# Side-chain swaps in a nanobody against a bacterial toxin

The target is a toxin from the Bacteroidota/Chlorobiota group.

Target sequence: MTYKFDVEKFLIDFKHKLKIFDIIFTDRDKNRNALLELGITPQQRLEYIKSLEVENYSSGPHKDTNDTNMPDYWVYGKEINSKEVYIKINFGTMNNPVICMSFHIAEYNLDYPLKGKKE

Starting nanobody, numbered sequentially along the chain: QVQLVESGGGLVQPGGSLRLSCAASGFTFSKYNMGWFRQDPGKEREFVAALFPRYNAAAYADSVKGRFTISRDNAKNTLYLQMNNPKPEDTAVYYCARFEDFLKAKLNGAGTYWGQGTQVTVSS

Modelled complex:
Amino acid sequence: MTYKFDVEKFLIDFKHKLKIFDIIFTDRDKNRNALLELGITPQQRLEYIKSLEVENYSSGPHKDTNDTNMPDYWVYGKEINSKEVYIKINFGTMNNPVICMSFHIAEYNLDYPLKGKKE
Amino acid sequence: QVQLVESGGGLVQPGGSLRLSCAASGFTFSKYNMGWFRQDPGKEREFVAALFPRYNAAAYADSVKGRFTISRDNAKNTLYLQMNNPKPEDTAVYYCARFEDFLKAKLNGAGTYWGQGTQVTVSS
């Protein structure tokens, strides 16, 4: 069960660490093709990630089944140029960058369980 | 007995290209974070580019984004830096590095293994 506070804390910590340790992007076809498909630059991609809020939360935290020693990942969605974009991020290991694992047009509609939340 | 041996440095004209190589031995090459750093005489070493194999991801210093590309060939145990459109400010000794902790590698080199370096000079 994931509460609004847990999502808020993750985003604050993620953005703070991003500022200090930078962000890296997993190099795979869907991620490489996303910028062209969306018509955005790498700098705009970074700005969209920095702009994530609680209402963009979709799911997580999730265990990384490919590497159990890595932090949990979180899934967010954001509308960019009239397309729903799937964003998967994790905090990274100590003293290493934060990681954007996925940034591409969503294959399926995402749920937004905290959208329209009470203050 | 980690060994990192850089090669491919030399004189290059602005707007040209040069590819640096780092031959690695004494460890399981494909498992470790590796990168390139550079140093001007009398200045601190600065980060240029790194590979993070766990996530198949790379990082670049802002000053080289879009011009330099880091890569590796696991069959040859070799790390590469492709330097396209080099500028006079890219003149430096370039060092190959193996690291676990990116912050420590950038700050003071703690826990980092270094090669002996290769000189790149971009004519003005």

All structures and binding changes described here are computational predictions, not experimental observations.

## Trial 1: Ala58Pro/Asp101Glu

Problem: How does Ala58Pro/Asp101Glu, spanning the binder's CDR2 and CDR3 loops, compare with the start?

Solution: It ranks far worse and is dropped. Glu101 keeps aspartate's contacts with target Asn95, but CDR2 loses hydrogen bonds to target Thr26 and Asp27. Proline may distort that loop, though its effect is not isolated.

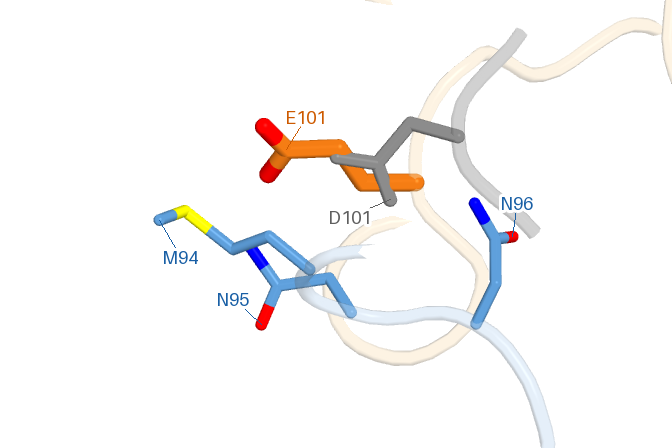
Asp101Glu near target Met94, Asn95 and Asn96, with the old side chain gray, the new one orange and target residues blue. In every panel, a dashed line is a polar contact in that particular model; the text follows the consensus of the predictions, so the two can differ.

## Trial 2: Ala58Thr/Leu103Gly

Problem: What does Ala58Thr/Leu103Gly do to the same parent sequence?

Solution: It is predicted to impair binding severely. Ala58 only grazes the target, whereas Leu103 rests against target Phe21 and Asn95. The variant has no reliable pose, plausibly because glycine removes that packing and loosens CDR3.

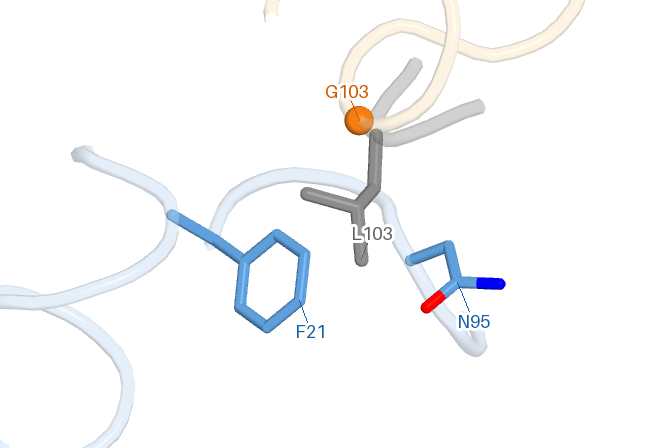
Leu103Gly beside target Phe21 and Asn95.

## Trial 3: Arg54Met/Tyr55Gln

Problem: How does Arg54Met/Tyr55Gln fare in CDR2?

Solution: It underperforms in silico and is set aside. Neutral methionine loses arginine's salt bridge to target Asp67. Gln55 keeps the backbone hydrogen bond to target Thr26 but lacks tyrosine's contacts with Met70, Asn90 and Met101. Either loss could matter.

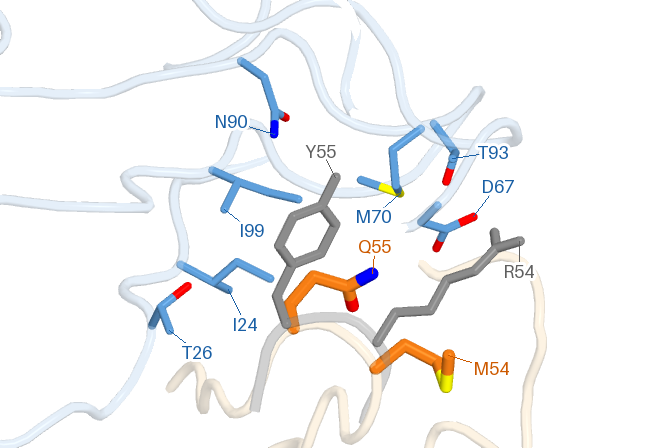
Arg54Met/Tyr55Gln among target Thr26, Asp67, Met70, Asn90 and Ile99.

## Trial 4: Glu100Asp/Phe102Leu

Problem: What follows when Glu100Asp/Phe102Leu shrinks two CDR3 side chains?

Solution: The design ranks better and becomes the parent sequence. Both positions keep their backbone hydrogen bonds to target Asn96, and Leu102 adds a main-chain bond with target Asn95. Binder Phe52 now lies against Asn96, although binder Asp101 loses its hydrogen bond to Asn95. Smaller residues may sit more comfortably along this target loop, but neither swap can be credited alone.

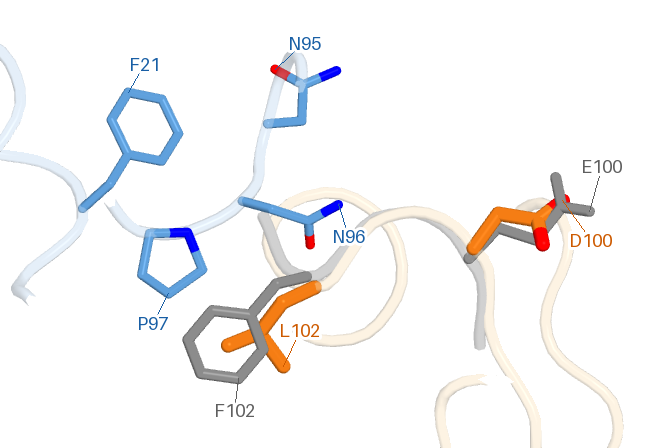
Glu100Asp/Phe102Leu with target Phe21, Asn95, Asn96 and Pro97.

## Trial 5: Leu102Phe/Ala105Leu

Problem: How does the new parent sequence respond to Leu102Phe/Ala105Leu in CDR3?

Solution: The variant underperforms badly in silico. Phe102 matches leucine's contacts, and Leu105 finds no lasting partner. Binder Tyr55 gains target Thr93 but loses its bond to Thr26, while binder Phe52 and Asp100 lose contacts with target Asn96. The added bulk may shift both loops.

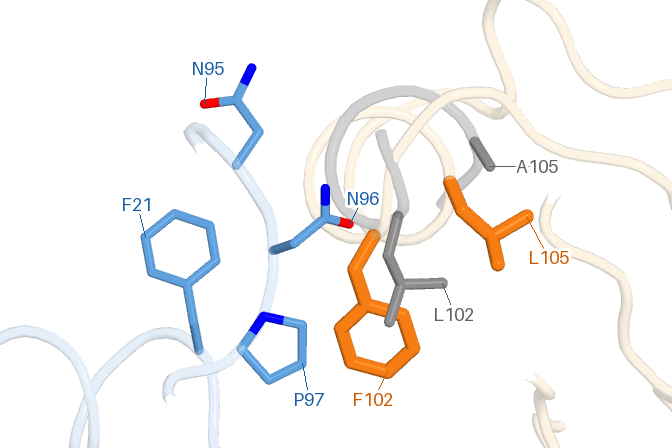
Leu102Phe/Ala105Leu with target Phe21, Asn95, Asn96 and Pro97.

## Trial 6: Phe52Met

Problem: What is the effect of Phe52Met in CDR2?

Solution: It ranks far worse. Phe52 covers target Ile24, Asn96 and Pro97, and with methionine no convincing complex emerges. Since both residues are hydrophobic, this patch seems to need a broad, rigid ring.

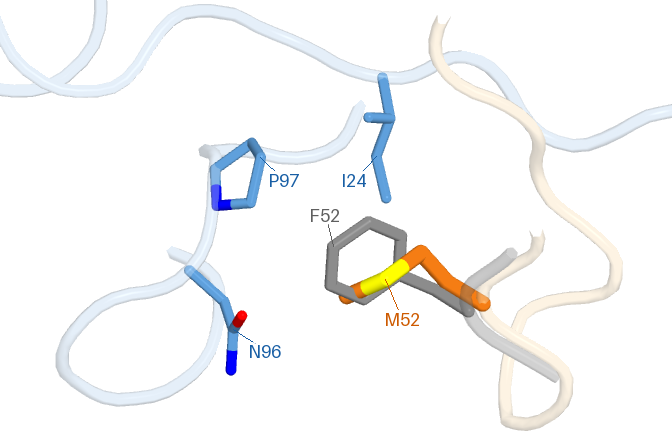
Phe52Met beside target Ile24, Asn96 and Pro97.

## Trial 7: Asn56Ser/Phe99Tyr

Problem: Where does Asn56Ser/Phe99Tyr, in CDR2 and CDR3 respectively, rank?

Solution: Far worse than the parent sequence, with no dependable pose. Asn56 hydrogen-bonds to the backbone of target Asp27 through both main chain and side chain, and serine may be too short for the latter. Phe99 only brushes target Asn96, but an added hydroxyl could disturb CDR3 itself.

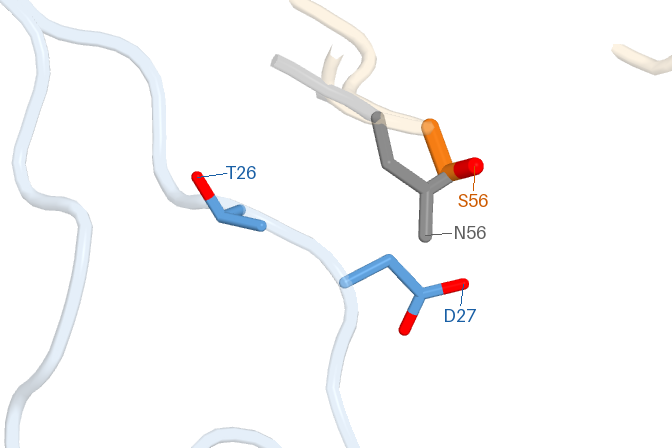
Asn56Ser near target Thr26 and Asp27.

## Trial 8: Leu102Phe/Lys104Gly

Problem: Does Leu102Phe/Lys104Gly in CDR3 help or hurt?

Solution: It is predicted to impair binding greatly. The nanobody adopts a different pose, and position 102 exchanges its backbone bonds to target Asn95 and Asn96 for a glancing contact with Ile12. Gly104 just skims target Glu53. Extra bulk, extra flexibility or both may unseat the loop.

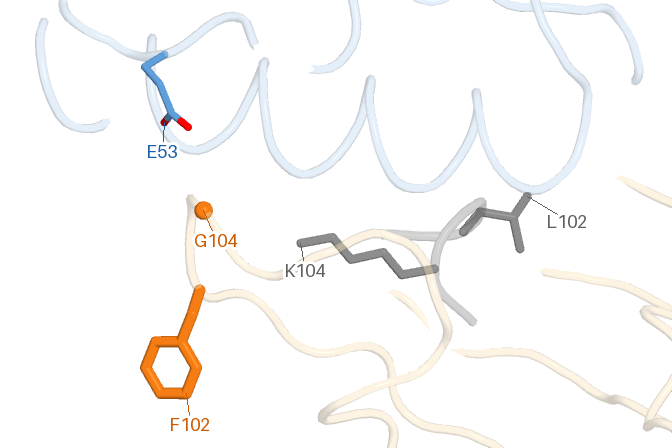
Leu102Phe/Lys104Gly near target Glu53, with the old binder laid onto the new pose.

## Trial 9: Leu103Ile

Problem: What happens when Leu103Ile replaces a CDR3 leucine with its isomer?

Solution: The design ranks far worse. Ile103 still touches target Phe21 and Asn95 and keeps the backbone bond to Asn95, so the contacts do not explain the result. Branching nearer the backbone might strain the loop.

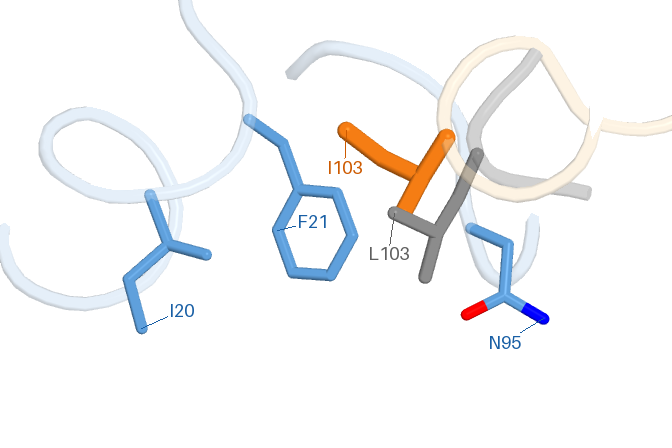
Leu103Ile beside target Ile20, Phe21 and Asn95.

## Trial 10: Phe52Asn/Asn56His

Problem: How does the CDR2 pair Phe52Asn/Asn56His perform?

Solution: It underperforms heavily in silico, leaving the binder's placement uncertain. Small, polar asparagine probably cannot replace a ring against target Ile24 and Pro97, and histidine may fit poorly where Asn56 meets target Asp27.

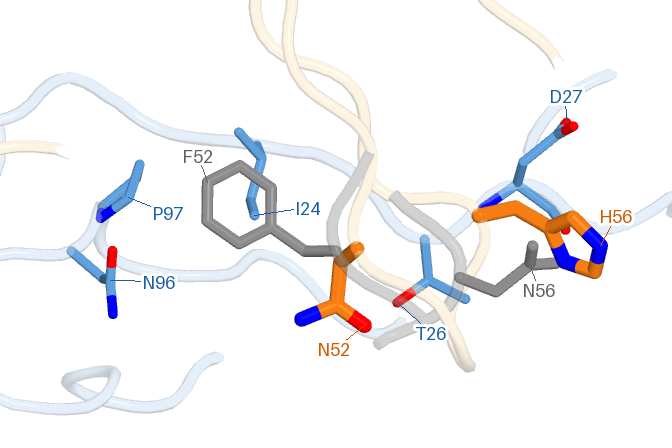
Phe52Asn/Asn56His laid onto the earlier pose, near target Ile24, Asp27 and Pro97.

## Trial 11: Leu103Pro

Problem: What does Leu103Pro do in CDR3?

Solution: Predicted binding is severely impaired, and no trustworthy pose remains. Leu103 pairs its backbone with target Asn95 and reaches target Phe21. Proline has no amide hydrogen, less reach and a constrained backbone, so it could disrupt both interactions.

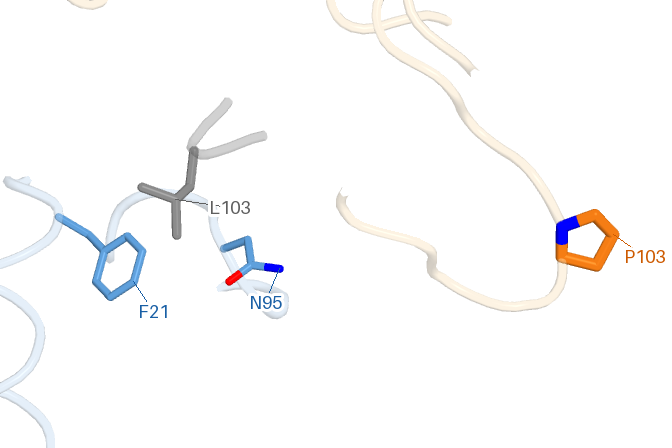
Leu103Pro laid onto the earlier pose, near target Phe21 and Asn95.

## Trial 12: Tyr55Trp

Problem: How does Tyr55Trp in CDR2 compare with the parent sequence?

Solution: It outperforms it in silico and is carried forward. Trp55 retains the backbone bond to target Thr26 and the packing against Met70 and Ile99, and also lies against target Pro71 and Asn90. The larger indole appears to fill this mostly hydrophobic patch more completely.

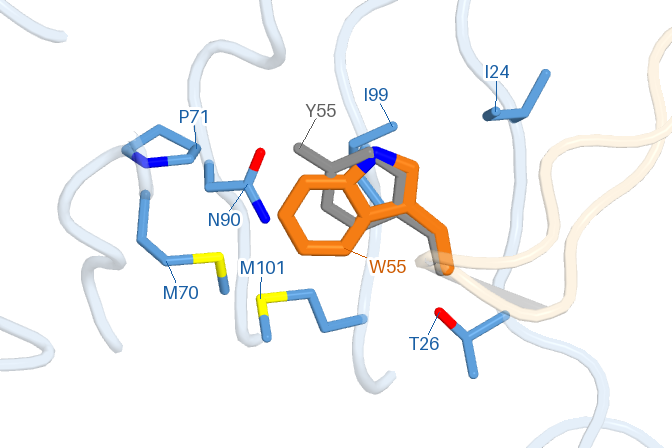
Tyr55Trp among target Thr26, Met70, Pro71, Asn90 and Ile99.

## Trial 13: Phe52Trp/Arg54His

Problem: With Trp55 in place, what comes of Phe52Trp/Arg54His?

Solution: The pair is predicted to improve binding and joins the parent sequence. Trp52 still covers target Ile24, Asn96 and Pro97, and adds a hydrogen bond to Asn96. His54 trades the salt bridge with target Asp67 for a hydrogen bond to Asp64 and packing against Asp64 and Asn66, while staying on Met70.

In CDR3, Asp101 regains its bond to target Asn95, and Leu102 leaves target Pro97. Rings that both pack and hydrogen-bond may suit this partly polar surface, though the two contributions cannot be separated.

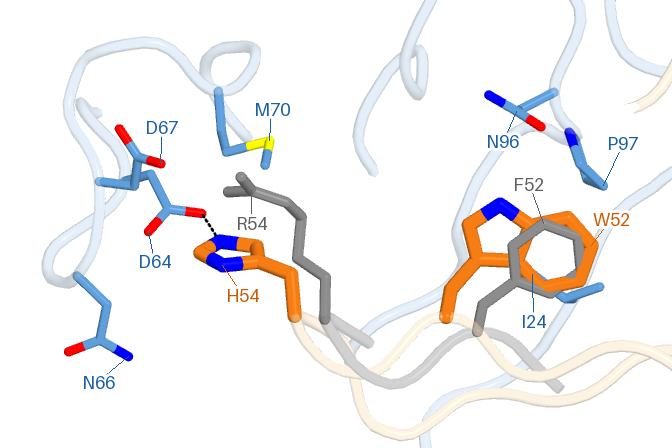
Phe52Trp/Arg54His with target Ile24, Asp64, Asn66, Asp67 and Asn96.

## Trial 14: Trp55Phe

Problem: How does this parent sequence respond to Trp55Phe?

Solution: The variant ranks far worse and cannot be placed reliably. Trp55 here spans target Met70, Pro71, Asn90, Ile99 and Met101. Phenylalanine is smaller and has no polar group, suggesting that aromatic character alone is insufficient.

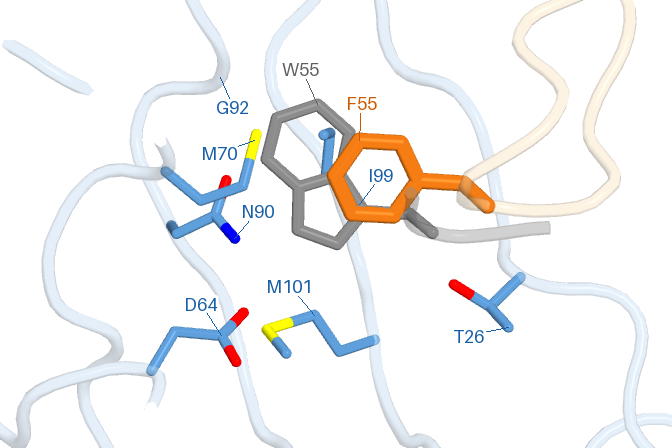
Trp55Phe among target Met70, Asn90, Ile99 and Met101.

## Trial 15: Asn56Asp/Asp101Arg

Problem: What results from the charge changes in Asn56Asp/Asp101Arg?

Solution: Predicted binding is greatly impaired, with no settled pose. Asp56 would lose asparagine's side-chain donor and bring negative charge near target Asp27. Arginine may be too long to mimic Asp101 at target Asn95.

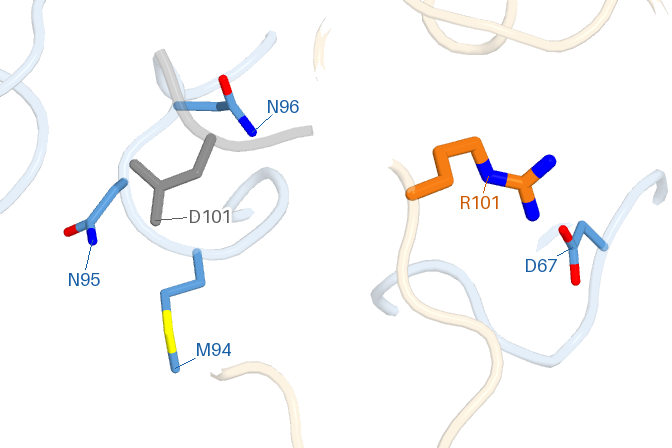
Asp101Arg laid onto the earlier pose, near target Asp67, Met94, Asn95 and Asn96.

## Trial 16: Phe99Tyr/Asp100Tyr

Problem: How do the adjacent CDR3 tyrosines of Phe99Tyr/Asp100Tyr fare?

Solution: They underperform by a wide margin in silico, yielding no credible complex. Asp100 makes a backbone hydrogen bond to target Asn96, which Phe99 scarcely reaches. Bulkier residues might bend the loop away from that bond.

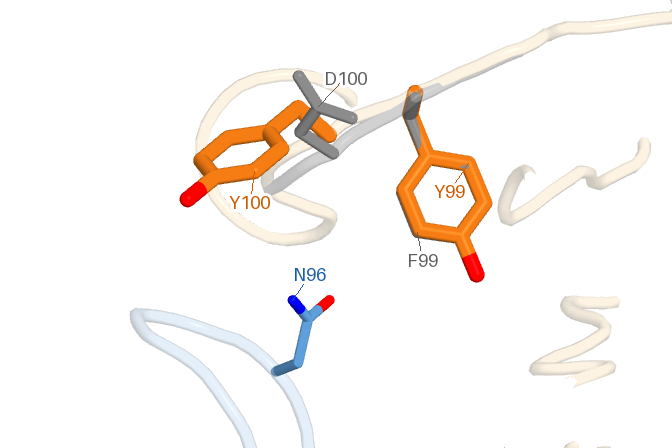
Phe99Tyr/Asp100Tyr laid onto the earlier pose, near target Asn96.

## Trial 17: Phe99Asp/Asp101Arg

Problem: What is predicted for Phe99Asp/Asp101Arg in CDR3?

Solution: It ranks far worse, and its pose is unresolved. Arginine may again break Asp101's contacts with target Asn95, while a charge replacing Phe99 could unsettle the binder's own packing. Neither swap is tested alone.

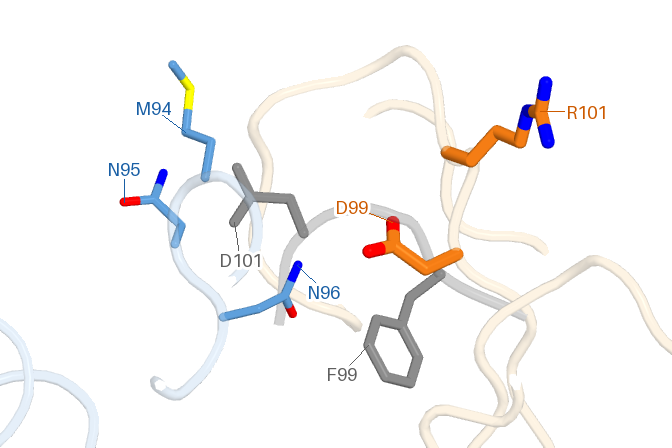
Phe99Asp/Asp101Arg laid onto the earlier pose, near target Met94, Asn95 and Asn96.

## Trial 18: Asp101Leu/Leu102Asn

Problem: What if Asp101Leu/Leu102Asn reverses the polar and nonpolar pattern of these CDR3 neighbours?

Solution: It is predicted to impair binding sharply, and no clear pose is found. Leucine cannot reproduce Asp101's side-chain hydrogen bond to target Asn95. Asn102 could in principle keep the backbone bonds to target Asn95 and Asn96, but may favor another loop shape.

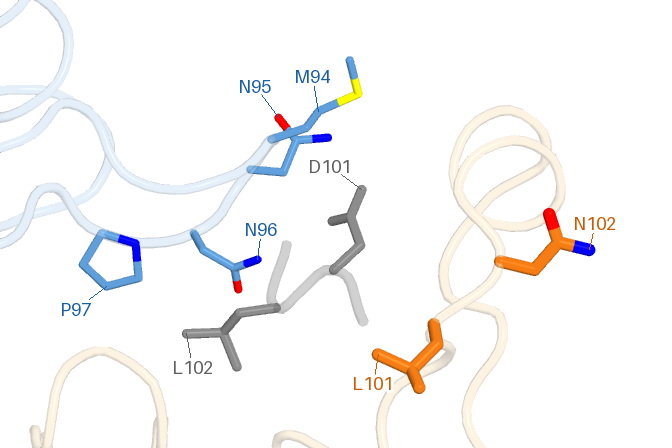
Asp101Leu/Leu102Asn laid onto the earlier pose, near target Asn95, Asn96 and Pro97.

## The resulting design

The best design overall comes from trial 13 and carries Phe52Trp/Arg54His/Tyr55Trp/Glu100Asp/Phe102Leu. It ranks far better than the start, and its interface is predicted with confidence.

Final sequence: QVQLVESGGGLVQPGGSLRLSCAASGFTFSKYNMGWFRQDPGKEREFVAALWPHWNAAAYADSVKGRFTISRDNAKNTLYLQMNNPKPEDTAVYYCARFDDLLKAKLNGAGTYWGQGTQVTVSS

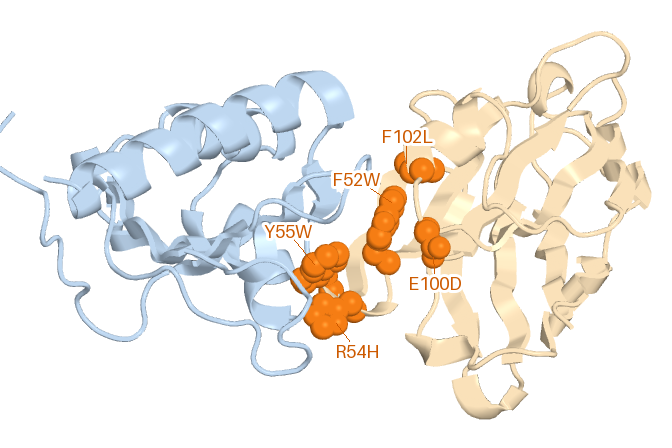
The whole final complex, with the target pale blue, the binder pale orange and side chains that differ from the start as orange spheres.

## What this target wants from a binder

In CDR2, the predictions favor rings that carry a polar group. Trp55, the only gain isolated by a single swap, covers the patch around target Met70 and Ile99. Trp52, over target Ile24, Asn96 and Pro97, is favored together with His54, beside target Asp64. Binder Asn56 supplies an amide for the backbone of target Asp27, and Ala57 rests on target Ile24.

In CDR3, they favor residues that let the backbone follow target Asn95 and Asn96: short aspartates at 100 and 101, and leucines at 102 and 103. Leu103 also reaches target Phe21, and even isoleucine substitutes poorly.

The predictions argue against smaller side chains at 52 and 55 and against proline at 103. On the less certain evidence of paired swaps, they also disfavor replacing Asn56, Ala58, Phe99 or Asp101, and adding glycine or bulk to CDR3.